Designing a nanobody against the endoribonuclease YbeY

The surface that this nanobody covers consists of an exposed beta strand, the helices on either side of it and the loops nearby. It belongs to the endoribonuclease YbeY from a Chloroflexota bacterium. Every structure and outcome described here is computed, and none has been measured in the laboratory.

The target sequence is: MPGIRGPSQGSLNLEIRVDYGPYGSGFNQSIAAAAEATLQDQDINSGSLTIVLTDEPGIRDYNRRYAGIDRPTDVLSFTDGEIDPDTGAAYIGDVIICPPVALTGAENGRHALLNELSLLTVHGVLHLLRYDHHNEGSRDHMWRAQERILRRLGSPTEENGGR

The starting nanobody sequence is: EVQLVESGGGLVRAGGSLRLSCAASLRSSYYRITNMGWFRQDPGKEREFVAAILLSDGSTSYPDSVKGRFTISKDNARNAVYLQMNNLKPEDTAVYYCAVTAYRGEYGLLKRYWGQGTQVTVSS

Residues are numbered sequentially along each chain, not by an antibody scheme. In the starting model, the binder's third hypervariable loop, CDR3, lies alongside the exposed strand, with Gly108, Leu110 and Arg112 forming backbone hydrogen bonds to target Ser77 and Thr79. On one side, CDR1 residues Thr34 and Asn35 bond to the backbone of the target helix carrying Arg65 and Tyr66. On the other, binder Tyr107 rests against target His127. Each variant is made from the best design so far and compared with it, and all replacements are in the binder.

The first variant, Ser56Asn in CDR2, is predicted to be severely damaging. Ser56 only grazes target Gly68, yet with asparagine there the nanobody cannot be placed reliably on the target. So marginal a contact does not explain so large a loss. The starting design stays.

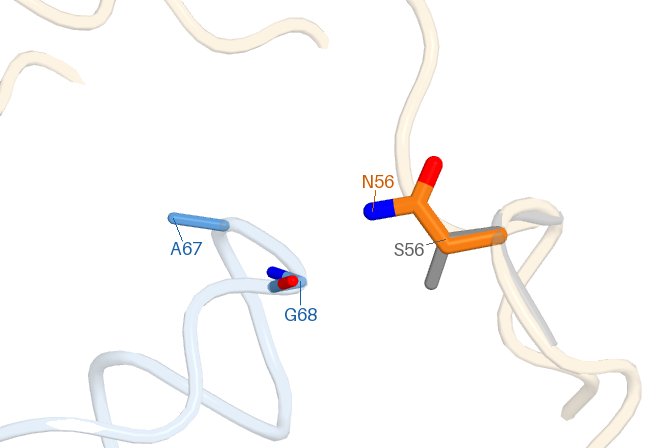
Ser56Asn is overlaid on the earlier design's pose near target Ala67 and Gly68, with the old side chain gray, the new one orange and target residues blue. Here and below, any dashes link polar atoms that lie close in one sampled model; the text goes by what most predictions agree on, which may be fewer bonds.

Combining Tyr30Glu with Ser56Asn is predicted to be neutral. In CDR1, Glu30 keeps little of the tyrosine's contact with target His134, while Asn56 lies against target Gly68 and bonds to its backbone. Binder Glu1 gains a hydrogen bond to target His134, and binder Lys111 a salt bridge to target Asp132. These changes may cancel, and asparagine at 56 evidently fits in some settings. Neither replacement is kept.

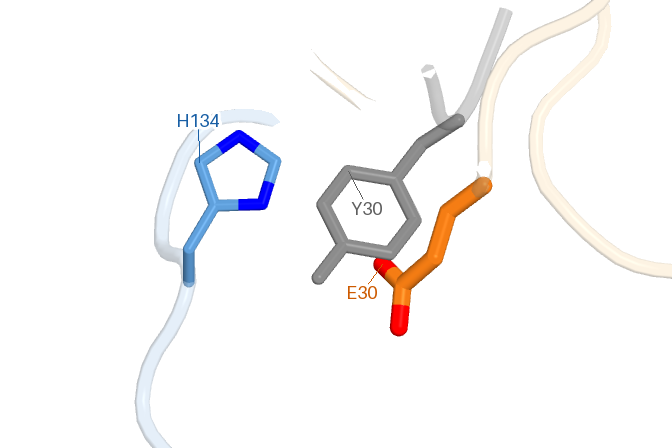
Tyr30Glu is shown beside target His134.

Tyr31Trp with Gly108Asn gives a better predicted binder. Position 31 has no consistent target contact in either model. Asn108 preserves the backbone pairing with target Ser77, adds hydrogen bonds to target Thr73 and the backbone of Val75, and touches target Leu76, which binder Leu110 now also reaches. An amide can both donate and accept hydrogen bonds, so asparagine plausibly extends the hold along the strand, although the two replacements are not tested separately. Both are carried forward.

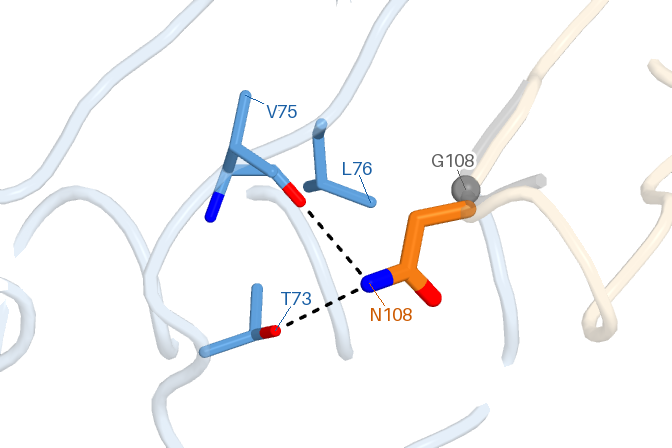
Gly108Asn is shown with target Thr73, Val75 and Leu76.

Leu110Pro brings a large predicted loss. Leu110 nestles among target Tyr66, Ala67, Leu76 and Phe78 while its backbone bonds to Ser77 and Thr79 of the strand. With proline, no convincing complex emerges. Proline lacks an amide hydrogen and restricts the backbone, so it probably disrupts the strand pairing. Leucine stays.

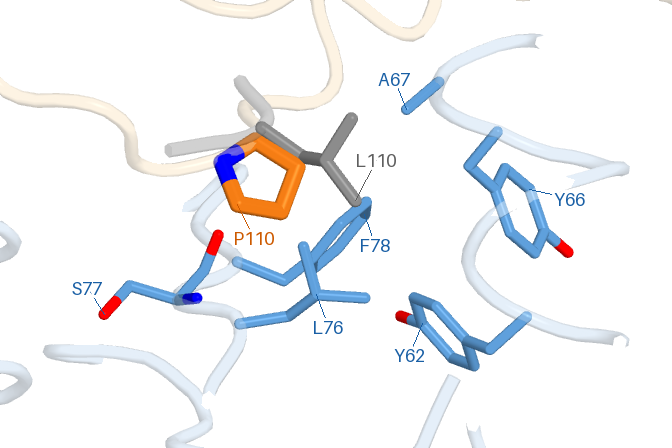
Leu110Pro is overlaid on the earlier pose among target Tyr66, Ala67, Leu76, Ser77 and Phe78.

Lys111Tyr is predicted to be strongly deleterious. Lys111 lies against target Thr79, whereas the tyrosine variant has no dependable binding geometry. A rigid ring may fit poorly where a flexible chain can adapt, but there are no trustworthy new contacts to confirm this. Lysine is retained.

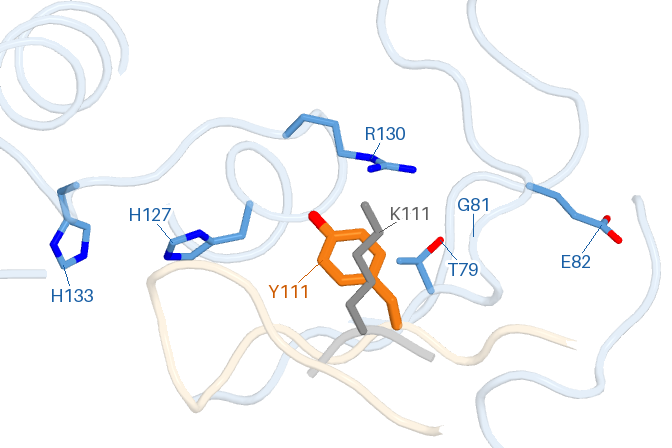
Lys111Tyr is shown with target Thr79, Gly81, Glu82 and Arg130.

With Leu110Tyr and Arg112Gly together, predicted affinity is far lower. Tyr110 keeps the leucine's contacts and even adds a hydrogen bond to target Asn63. Gly112 keeps the backbone bond to target Thr79 but gives up the arginine's packing against target Met1, Phe78 and Asp80. Lost packing and a more flexible backbone at 112 are a likely cause, though crowding by the tyrosine cannot be excluded. The pair is dropped.

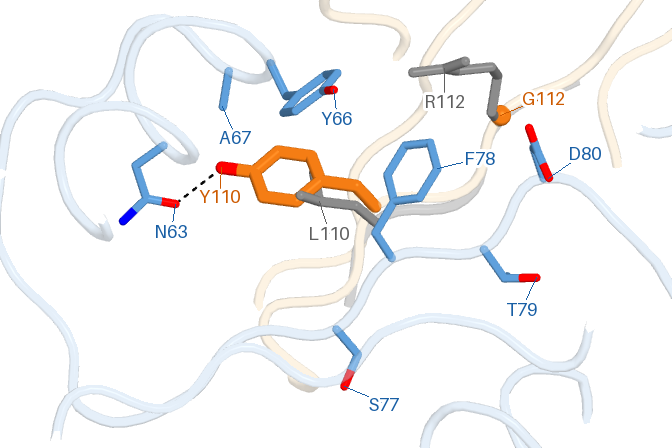
Leu110Tyr and Arg112Gly are shown with target Asn63, Tyr66, Phe78, Thr79 and Asp80.

Arg104Pro with Arg112Tyr makes a much poorer predicted binder. Beforehand, Arg104 merely brushes target Asp132, while Arg112 both pairs with the strand and covers target Phe78 and Asp80. Afterwards, the nanobody's placement is uncertain. Proline may distort CDR3, tyrosine may be a poor substitute beside an acidic residue, or both. The two arginines remain.

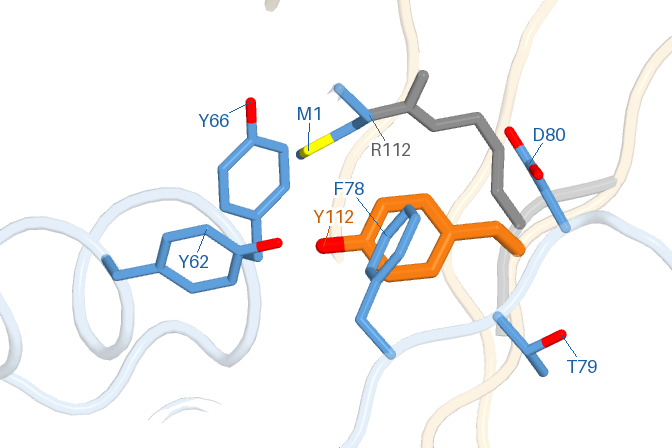
Arg112Tyr is overlaid on the earlier pose near target Met1, Phe78, Thr79 and Asp80.

Ala102Leu with Glu106Asp is predicted to be advantageous. Neither residue at 102 holds a contact with the target. The shorter acid at 106 loses a salt bridge to target Arg139 in this model and only skims target His127, while neighbouring binder Tyr107 gains a hydrogen bond from its backbone to that histidine. The loop may settle more favorably, but the contacts of the replaced residues do not themselves explain the gain. This variant becomes the best design so far.

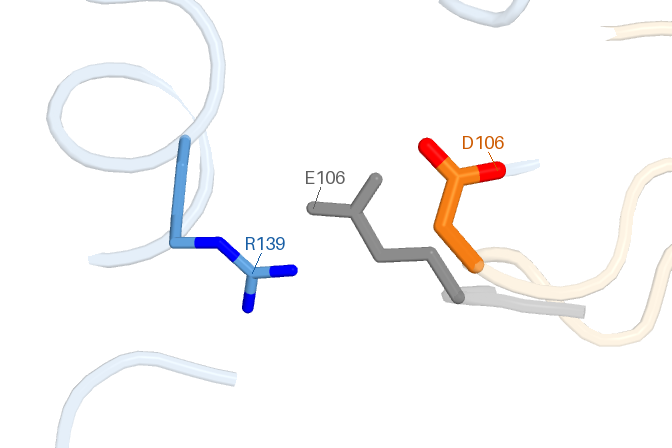
Glu106Asp is shown with target Arg139.

Arg104Val with Asn108Ser produces a predicted loss. In the best design so far, Arg104 bonds to target His134 and the backbone of target Tyr131, and valine does neither. Ser108 retains the strand pairing and the contact with target Leu76, but appears too short to bond to target Thr73 and Val75. Binder Tyr107 also loses its bond to target His127 and its packing against Tyr131 and Met142. Either replacement could be responsible, and neither is kept.

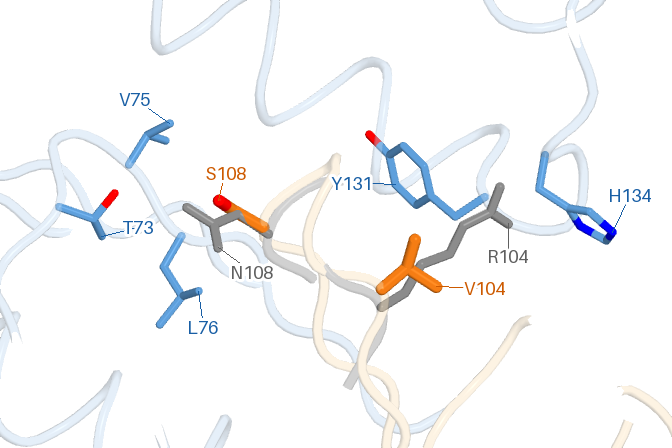
Asn108Ser and Arg104Val are shown with target Thr73, Val75, Leu76, Tyr131 and His134.

Tyr107Phe is predicted to be tolerated, with essentially no change. Phenylalanine meets the same target residues, His127, Tyr131 and Met142, and keeps the backbone hydrogen bond to the histidine. Since only the hydroxyl is removed, the ring seems to be the useful part of this side chain. The design continues with tyrosine.

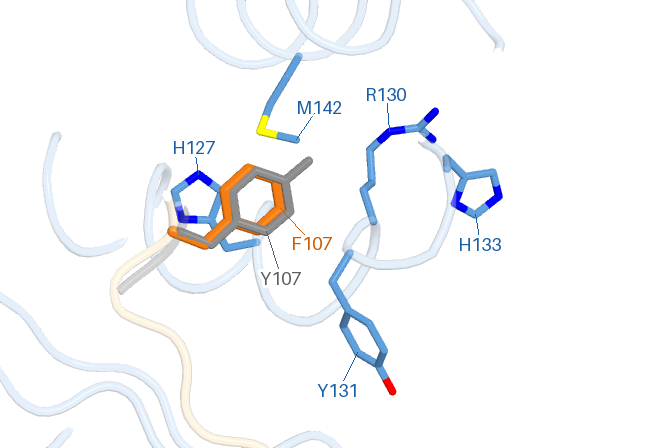
Tyr107Phe is shown among target His127, Tyr131 and Met142.

Leu109Val with Lys111Thr is predicted to be highly damaging. Leu109 spans target Ser77 and Tyr131, whereas valine leaves the serine and touches target His127 and Tyr131. Thr111 stays against target Thr79 and bonds to the target backbone there and at Gly81, but lacks the lysine's packing and hydrogen bond with Tyr131. Valine and threonine generally suit beta strands, yet here the reach of the longer side chains may matter more. Both replacements are discarded.

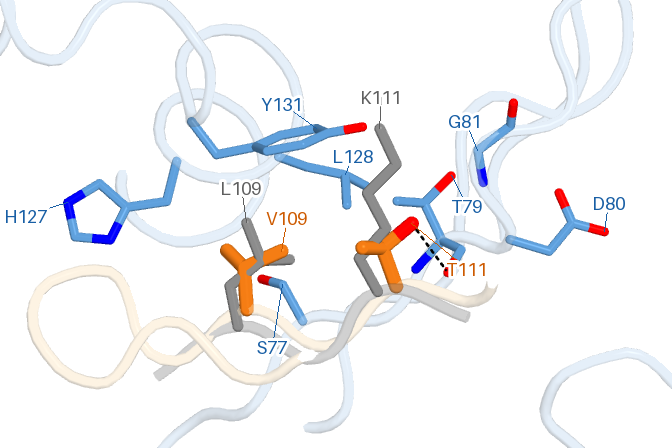
Leu109Val and Lys111Thr are shown with target Ser77, Thr79, Gly81, His127 and Tyr131.

For Leu109Tyr alone, predicted affinity is much lower. The ring lies against target Ser77, Thr79 and Leu128 but loses the leucine's contact with Tyr131. The disturbance spreads: binder Arg104 and Tyr107 also lose contacts with target Tyr131, and Tyr107 no longer bonds to target His127. The larger side chain seems to find room at its neighbours' expense, so Leu109 is retained.

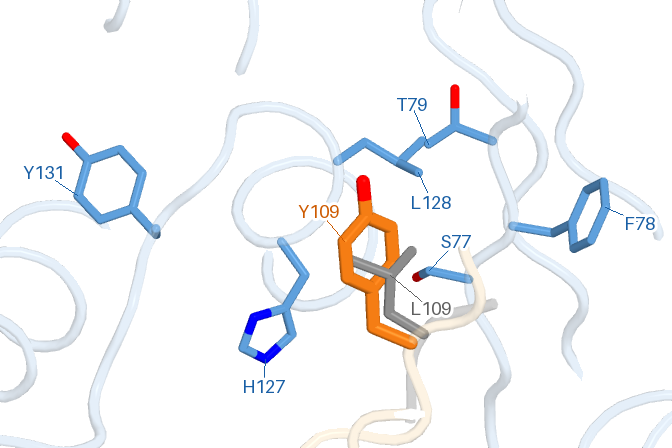
Leu109Tyr is shown with target Ser77, Thr79, His127, Leu128 and Tyr131.

Asn35Arg, in CDR1, is predicted to be beneficial. Arginine preserves the hydrogen bond to the backbone of target Arg65 and also leans against target Tyr66. Elsewhere, binder Arg112 gains a salt bridge with target Asp80. A long side chain with a polar tip can cover an aromatic ring while still donating a hydrogen bond, which probably helps here. Arg35 is carried forward.

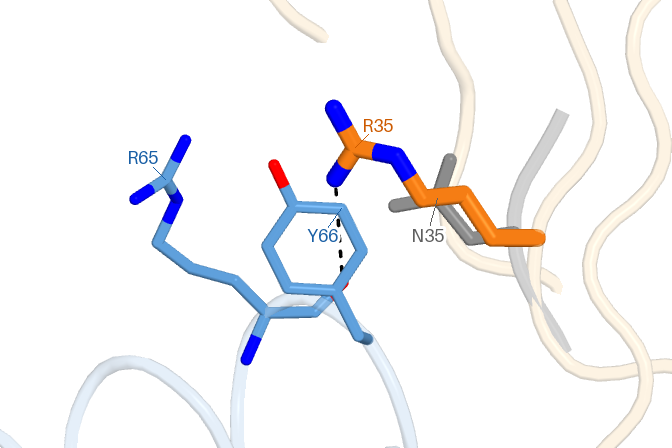
Asn35Arg is shown with target Arg65 and Tyr66.

Leu110Thr causes a large predicted loss. Threonine maintains the backbone pairing, still touches target Tyr66 and Ala67, and adds a bond to the backbone of target Ser77, but no longer reaches target Leu76 or Phe78. Binder Thr101 gains contact with target Tyr66, while Arg35 loses its bond to target Arg65 and binder Leu54 leaves target Gly68. An extra hydrogen bond apparently cannot repay the lost hydrophobic packing. Leucine stays.

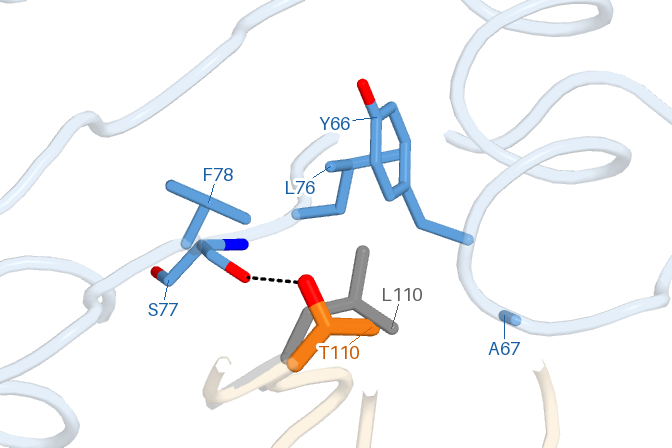
Leu110Thr is shown among target Tyr66, Ala67, Leu76, Ser77 and Phe78.

Tyr30Thr with Leu54Glu gives a poorer predicted binder. Position 30 now has no lasting target contact with either residue. In CDR2, Glu54 trades the leucine's contact with target Gly68 for a salt bridge to target Arg64 and packing against Arg65. Surface salt bridges often yield little because both charges must shed water, which may apply here, although an effect of Thr30 is possible. Neither replacement is kept.

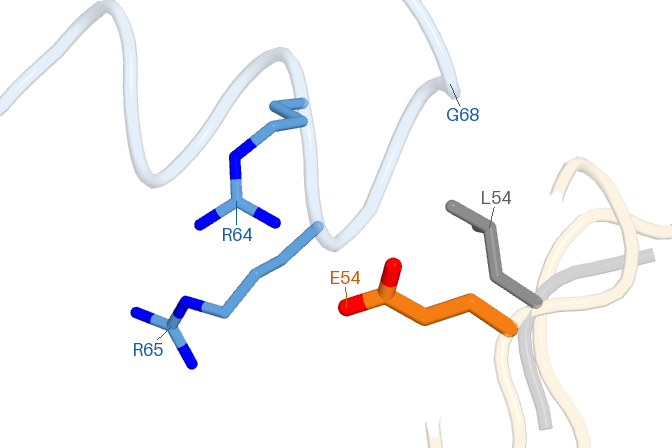
Leu54Glu is shown with target Arg64, Arg65 and Gly68.

Arg35Phe with Asn108Leu is predicted to be severely deleterious. Arg35 bonds to the backbone of target Arg65, and Asn108 to target Thr73 and Val75, but the variant yields no reliable complex. Neither new side chain can form those hydrogen bonds, a plausible cause that cannot be apportioned between them. The variant is set aside.

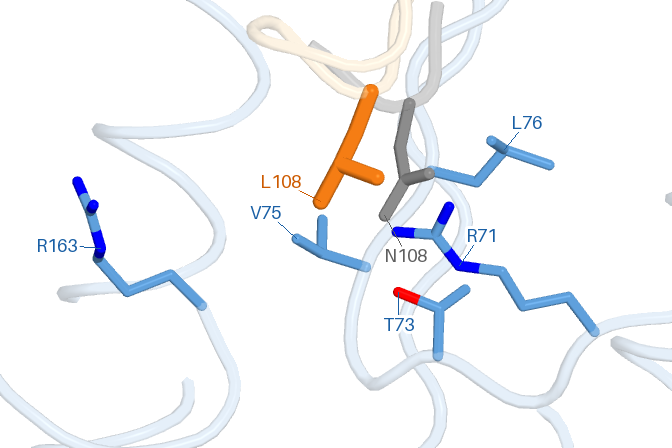
Asn108Leu is shown with target Thr73, Val75 and Leu76.

The best design overall carries Tyr31Trp, Asn35Arg, Ala102Leu, Glu106Asp and Gly108Asn. It is a far better predicted binder than the start, and its interface is modelled with confidence. In this model, binder Trp31 touches target Tyr131 and binder Asp106 forms a salt bridge with target Arg139. Neither contact is established when those replacements first appear, so individual modelled contacts deserve caution.

Its sequence is: EVQLVESGGGLVRAGGSLRLSCAASLRSSYWRITRMGWFRQDPGKEREFVAAILLSDGSTSYPDSVKGRFTISKDNARNAVYLQMNNLKPEDTAVYYCAVTLYRGDYNLLKRYWGQGTQVTVSS

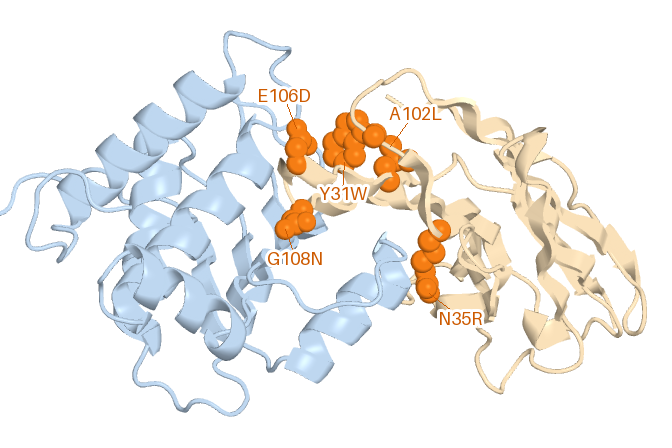
The whole final complex is shown with the target pale blue, the binder pale orange and the side chains that differ from the start as orange spheres.

Against this target, the predictions favor a CDR3 whose residues 108 to 112 pair with the exposed strand. They favor asparagine at 108 for bonding to target Thr73 and Val75, leucine at 109 between target Ser77 and Tyr131, and leucine at 110 to reach target Leu76 and Phe78. Long, flexible side chains suit the next two positions, with Lys111 against target Thr79 and Tyr131, and Arg112 against target Phe78 and Asp80. On the flanks, the models favor an aromatic ring at binder position 107, with or without a hydroxyl, and arginine at 35 beside target Tyr66. They disfavor proline or threonine at 110 and tyrosine at 109 or 111. Less certainly, because the evidence comes from paired replacements, they also argue against shortening 109 and 111 or giving up the polar side chains found at 35, 104, 108 and 112.